The target was a bacterial GAF domain-containing protein.

Target sequence: MAEELTFISGSKEEQYLSLLPQVRSLIEGEVDLVANLANVAAALKEAFDFFWVGFYLVKQDQLVLGPFQGPVACTRIRKGKGVCGTAWQEGATLLVPDVEVFPGHIACSSLSRSEIVVPLIKDGEVWGVLDIDSDLLNFFDETDRKYLEEMCGYLSK

Starting minibinder sequence: MSEADLELYTRVIRRAFPDMSEESARAFAIYWIGKVDGLTEEEADAKAREYLREHGLSEDVLDEFKR

Structure prediction before any mutation:
Amino acid sequence: MAEELTFISGSKEEQYLSLLPQVRSLIEGEVDLVANLANVAAALKEAFDFFWVGFYLVKQDQLVLGPFQGPVACTRIRKGKGVCGTAWQEGATLLVPDVEVFPGHIACSSLSRSEIVVPLIKDGEVWGVLDIDSDLLNFFDETDRKYLEEMCGYLSK
Amino acid sequence: MSEADLELYTRVIRRAFPDMSEESARAFAIYWIGKVDGLTEEEADAKAREYLREHGLSEDVLDEFKR
Repeated sequence: MAEELTFISGSKEEQYLSLLPQVRSLIEGEVDLVANLANVAAALKEAFDFFWVGFYLVKQDQLVLGPFQGPVACTRIRKGKGVCGTAWQEGATLLVPDVEVFPGHIACSSLSRSEIVVPLIKDGEVWGVLDIDSDLLNFFDETDRKYLEEMCGYLSK
Repeated sequence: MSEADLELYTRVIRRAFPDMSEESARAFAIYWIGKVDGLTEEEADAKAREYLREHGLSEDVLDEFKR
């Protein structure tokens, strides 16, 4: 079977519904974590043209930059710092309509305006986060949360 | 907006501003969630200020937080 993904036009929900089974199939066909994270970031970038989409992985006491699509980013983030560090600390998805009003925001890119961060959780432990930024205010909503959480579930089993 | 989301954002705000009362932090969480739920800036701001007034709190906290 070809590794090429199909991307549709339509509502955001229709795009997620089309993309999710294809991403699940990619992940199930690959055992290497870095390869899967790279492909998920690429799939999301192509489907939605997010300003930035990528992963940070917990290594000891920090989040360390993993595979991503977009401009150069912060390489390390401490627990409880910024949106990513806070999502890690809370073990919960954060929807941020305006990064400038988020307490303790770390400005890795001056063009980022809104953000969603979804923790990757296995057996009650956060092992990383999916981080997506937009250069538009209030870009992400509950539809993004729903389907991104499901997609992250595929990565954590 | 779920109650679990409101509690989460209230906790996040209070951790960042430990001198802020829980009710003031909850007002800001209401503003935040309103924006996520699609309210305009004016609508979300008004909703948070209504909460502050209902609890006898200064609305100045919302102005400072939005800086």

All structures and changes in binding described here were predicted by computation, and none was measured.

The starting design served as the first template. The swap Trp32Tyr, in binder helix 2, replaced a residue that hydrogen-bonded to the target's Leu95 backbone and lay against Val96, Pro97, Val101, Phe102 and Pro103. Predicted binding was reduced. The variant could not be placed reliably on the target; the smaller ring probably could not reproduce the indole's combination of broad packing and hydrogen bonding.

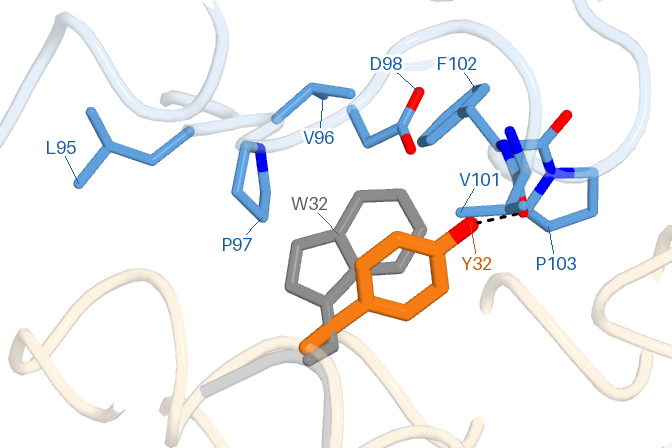
Trp32Tyr, with the old side chain in gray, the new one in orange, and target Leu95 to Asp98 and Val101 to Pro103 in blue. Throughout, dashed lines are the polar contacts of just the one model drawn; the description keeps to bonds found in a majority of the models.

Leu8Lys changed a helix 1 residue that rested on target Glu90, Ala92 and Leu94. The swap greatly reduced predicted binding. No dependable model of the complex emerged, but a charged side chain was likely a poor substitute for leucine on this partly nonpolar patch, even with a glutamate nearby.

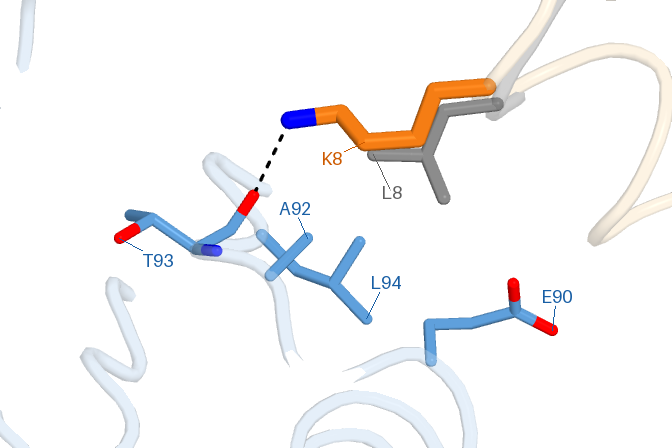
Leu8Lys beside target Glu90, Ala92, Thr93 and Leu94.

In Arg11Asn, a helix 1 arginine that formed a salt bridge with target Glu90 became a short amide. Predicted binding was essentially unchanged, and the template was kept. Asn11 made no persistent contact, and binder Arg15 stopped packing against target Gln89. The bridge may have been dispensable because Arg15 also paired with Glu90.

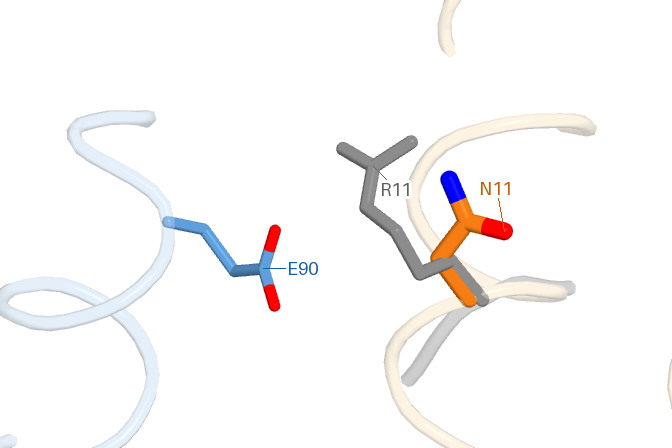
Arg11Asn and target Glu90.

Tyr9Gln replaced a helix 1 ring that lay on target Leu94 and hydrogen-bonded to the Leu95 backbone. A large reduction in predicted binding followed. The binding geometry was too uncertain to assign contacts. Glutamine can form hydrogen bonds, but it presumably lacked the reach and flat nonpolar face of tyrosine.

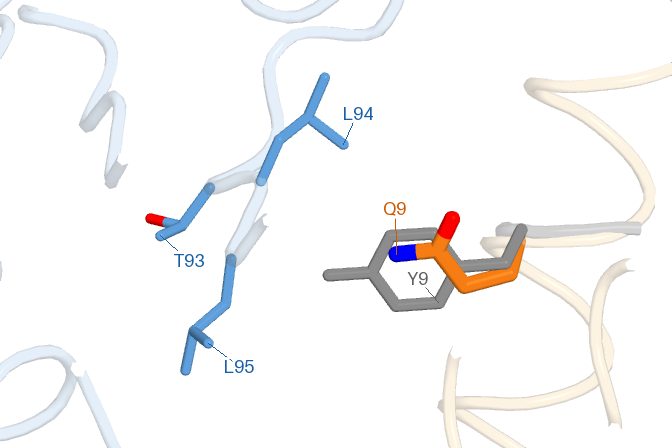
Tyr9Gln beside target Thr93, Leu94 and Leu95.

Lys35Arg exchanged one basic residue for another in helix 2, where the lysine touched target Pro97 and hydrogen-bonded through its own backbone to target Asn138. Predicted binding stayed about the same, so the swap was not adopted. Arginine made the same contacts, suggesting that its guanidinium group found nothing further to engage.

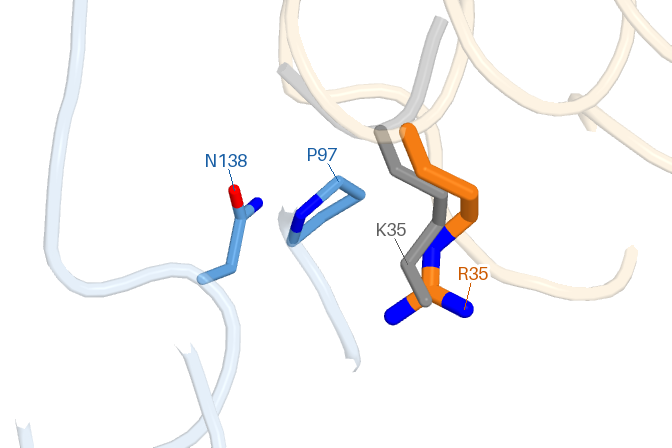
Lys35Arg with target Pro97 and Asn138.

Val12Ile enlarged a helix 1 residue seated against target Thr86, Glu90 and Phe102. Predicted binding was improved, and this variant became the template. Ile12 kept those contacts and also reached target Leu94. The added methylene group probably filled spare room in the interface while preserving a branched, nonpolar shape.

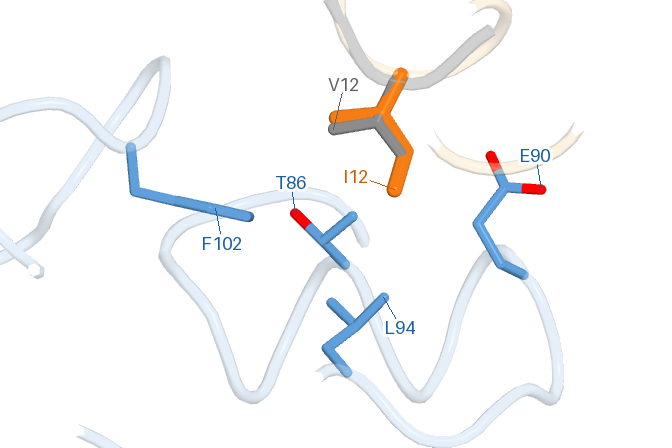
Val12Ile among target Thr86, Glu90, Leu94 and Phe102.

On the new template, Tyr9Val put a small aliphatic residue in place of the tyrosine that contacted target Leu94 and the Leu95 backbone. This reduced predicted binding. Val9 had no lasting contact with the target. Together with the glutamine variant, the result suggested that neither polarity nor hydrophobicity alone could replace a long ring tipped with a hydroxyl.

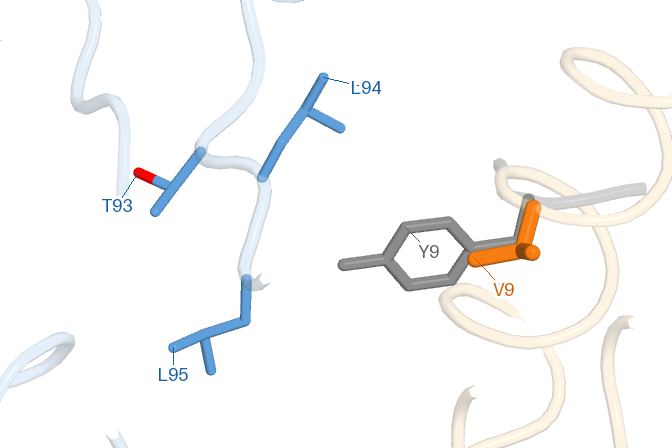
Tyr9Val beside target Thr93, Leu94 and Leu95.

Ile13Ala shortened a helix 1 side chain that only grazed target Pro103. The variant showed improved predicted binding and became the template, retaining Val12Ile. Ala13 had no stable target contact itself, but binder Ile12 and Phe28 now both packed against Pro103. The benefit was therefore probably indirect, with the removal of bulk letting other side chains settle around the proline.

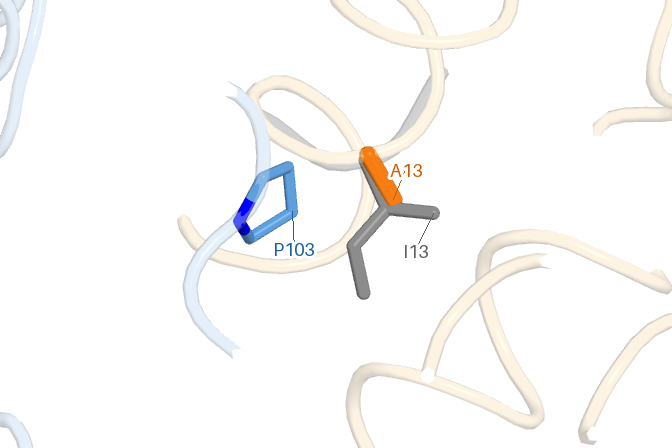
Ile13Ala near target Pro103.

Val36Lys placed a long, charged side chain in helix 2, where valine sat against target Leu95 and Pro97. Predicted binding was reduced. Lys36 retained that packing and formed a salt bridge with target Glu142, but binder Trp32 lost its hydrogen bond to the Leu95 backbone. The new ion pair apparently did not repay the disturbance to the neighboring tryptophan.

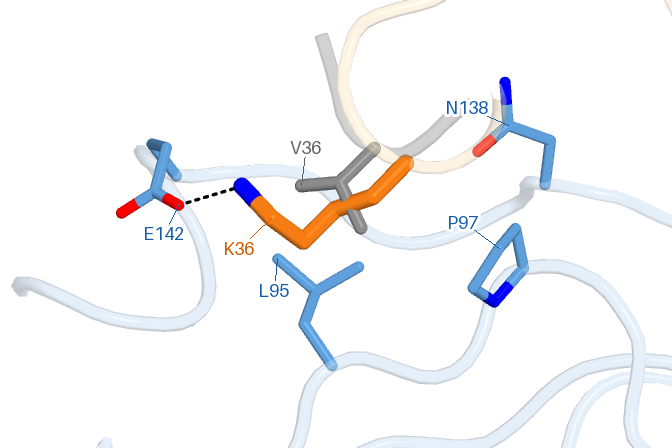
Val36Lys with target Leu95, Pro97, Asn138 and Glu142.

Val36His substituted an imidazole for the same valine on target Leu95 and Pro97. It too reduced predicted binding. His36 kept the Leu95 contact and hydrogen-bonded through its backbone to target Asn138, but no longer touched Pro97. Elsewhere, binder Met1 reached target Leu95 and binder Lys35 formed a salt bridge with target Asp98. These additions seemed to be worth less than the close fit of valine.

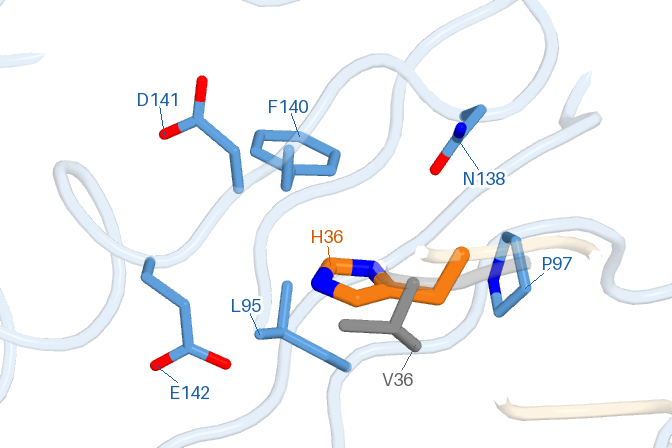
Val36His with target Leu95, Pro97, Asn138 and Phe140 to Glu142.

Lys66Ile altered a helix 4 residue near the binder's C terminus that leaned on target Val101. The outcome was a reduction in predicted binding. Ile66 made no consistent target contact, perhaps because its shorter, branched side chain could not span the distance covered by lysine.

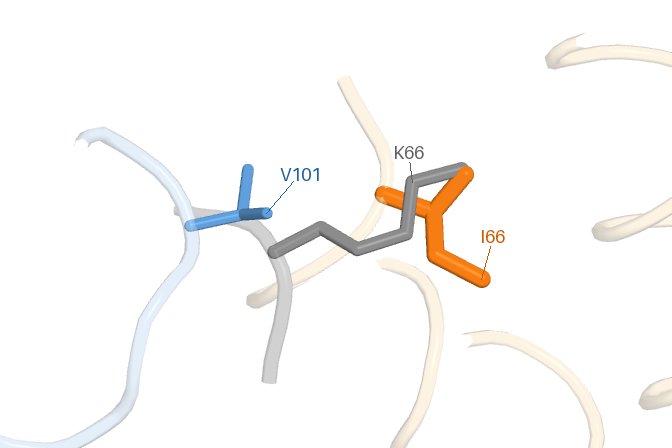
Lys66Ile and target Val101.

Lys35Phe introduced an aromatic ring at a lysine that, in the current template, touched only target Pro97. Predicted binding was sharply reduced. Phe35 still lay against Pro97 and made a backbone hydrogen bond to target Asn138, so the contacts offered no explanation for the loss.

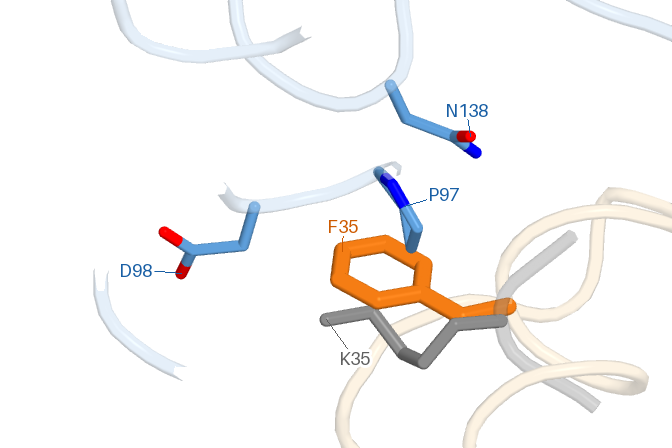
Lys35Phe beside target Pro97, Asp98 and Asn138.

Arg15Trp replaced a helix 1 arginine that packed against and hydrogen-bonded to target Gln89 while forming a salt bridge with target Glu90. Predicted binding was greatly reduced. The modelled complex was unreliable, leaving the new contacts unknown. A rigid, neutral indole cannot form an ion pair and probably suited this polar end of the target helix poorly.

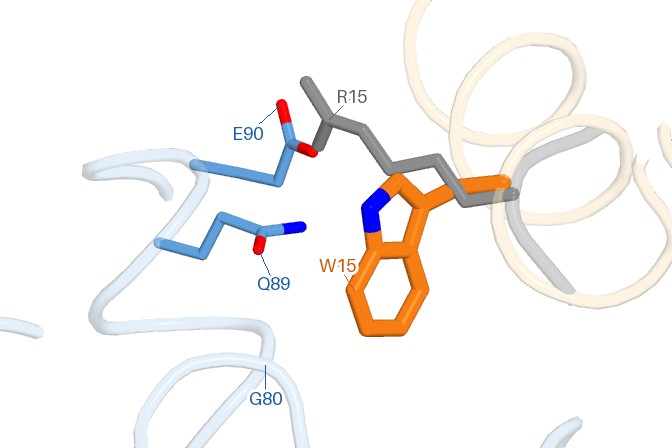
Arg15Trp with target Gly80, Gln89 and Glu90.

With Lys66Leu, another aliphatic residue took the place of the lysine touching target Val101. This swap reduced predicted binding. Like isoleucine, leucine failed to maintain a target contact, which suggested that the length or charge of lysine mattered more here than added hydrophobicity.

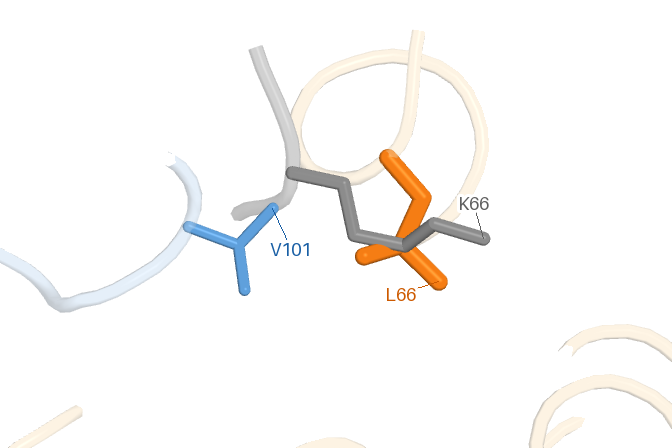
Lys66Leu and target Val101.

Lys35Trp put an indole where the lysine rested on target Pro97. Predicted binding was greatly improved, and the variant became the template, with Val12Ile and Ile13Ala carried along. Trp35 spread across target Pro97, Asp98 and Asn138 and made a backbone hydrogen bond to Asn138. This wider packing, achieved by neither arginine nor phenylalanine, was a likelier source of the gain than aromatic character alone. It apparently outweighed any repulsion from binder Asp37, which now lay close to target Glu142.

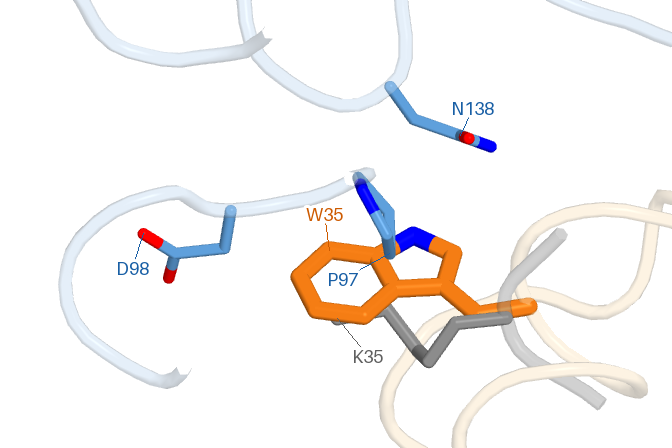
Lys35Trp beside target Pro97, Asp98 and Asn138.

Val36Phe enlarged the adjacent binder valine, which still contacted target Leu95 and Pro97. Predicted binding was strongly reduced. Phe36 touched only Leu95, binder Ile12 lost its contact with target Pro103, and binder Asp37 was no longer near target Glu142. Changes so far apart suggested that the ring shifted the binder's seating on the target.

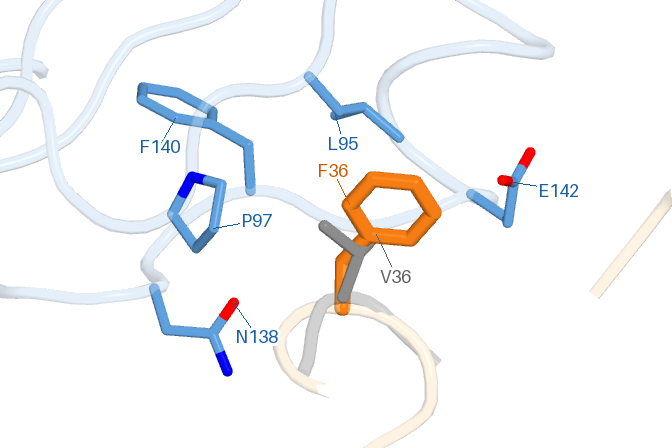
Val36Phe with target Leu95, Pro97, Asn138, Phe140 and Glu142.

Phe28Ala removed a helix 2 ring that had lain against target Pro103 since the Ile13Ala swap. The reduction in predicted binding was large. Ala28 held no contact with the target, and although binder Phe65 now met Pro103, it evidently did not compensate. Phe28 may have both covered the proline and supported the binder's own fold.

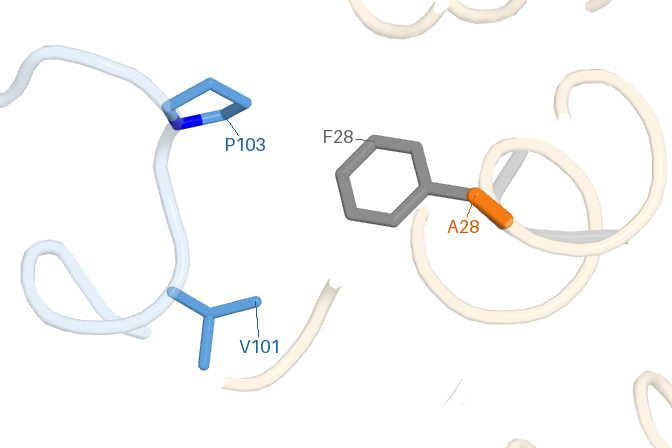
Phe28Ala near target Val101 and Pro103.

Trp35Thr placed a small polar residue where tryptophan covered target Pro97, Asp98 and Asn138 and formed a backbone hydrogen bond with Asn138. The swap greatly reduced predicted binding. Thr35 merely brushed Pro97 and Asn138. Binder Asp37 was no longer close to target Glu142, but any electrostatic relief was probably minor beside the loss of the indole's packing.

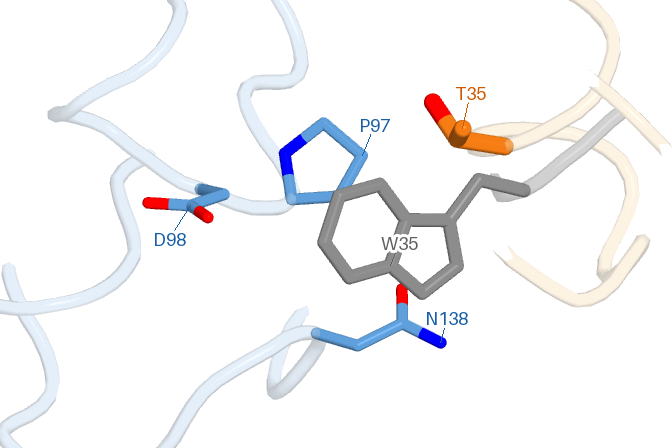
Trp35Thr beside target Pro97, Asp98 and Asn138.

Val36Gly deleted the side chain that met target Leu95 and Pro97. Predicted binding was markedly reduced. Gly36 made only glancing contact with target Pro97 and Asn138, probably leaving a gap and perhaps loosening helix 2. Since lysine, histidine and phenylalanine had also been disfavored, this site appeared to need a compact nonpolar group.

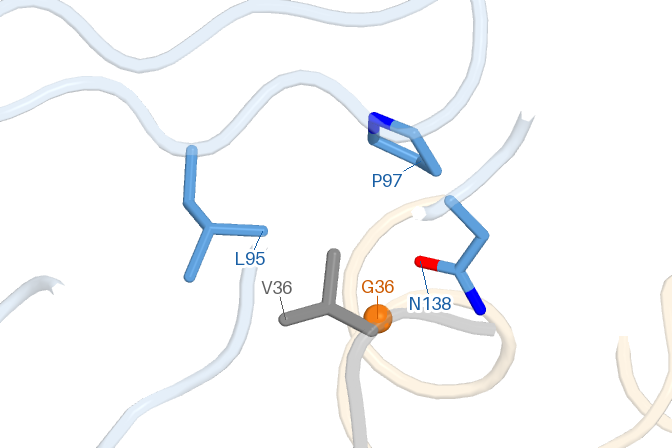
Val36Gly with target Leu95, Pro97 and Asn138.

The best design overall was Val12Ile+Ile13Ala+Lys35Trp. Its predicted binding was greatly improved over that of the starting design, and its interface was modelled with confidence.

Final sequence: MSEADLELYTRIARRAFPDMSEESARAFAIYWIGWVDGLTEEEADAKAREYLREHGLSEDVLDEFKR

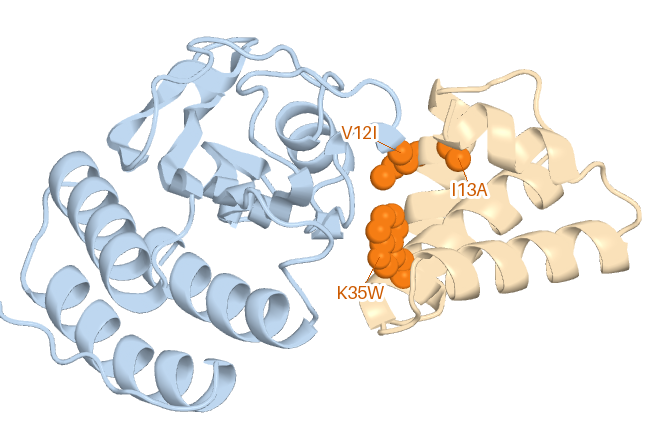
The final complex, with the target in pale blue, the binder in pale orange and the side chains of Val12Ile+Ile13Ala+Lys35Trp as orange spheres.

Taken together, the predictions favored a binder that covered the target's Leu94 to Val96 strand and the following loop with closely fitted nonpolar side chains, while hydrogen-bonding to the Leu95 backbone. On binder helix 1, this meant leucine at position 8, tyrosine at 9 for both packing and hydrogen bonding, and isoleucine at 12. A small residue at 13 appeared to let binder Ile12 and Phe28 reach target Pro103. At the polar edge formed by target Gln89 and Glu90, arginine was preferred over tryptophan at binder position 15, whereas Arg11 could give way to asparagine.

On binder helix 2, the predictions favored phenylalanine at 28, tryptophan at both 32 and 35, and a compact valine at 36. They argued against lysine at binder position 8, smaller side chains at 9, 28 or 32, phenylalanine or threonine at 35, added bulk or glycine at 36, and branched aliphatic replacements for Lys66. A new salt bridge or hydrogen bond did not improve predicted binding when it came at the expense of the existing fit around target Leu95 and Pro97.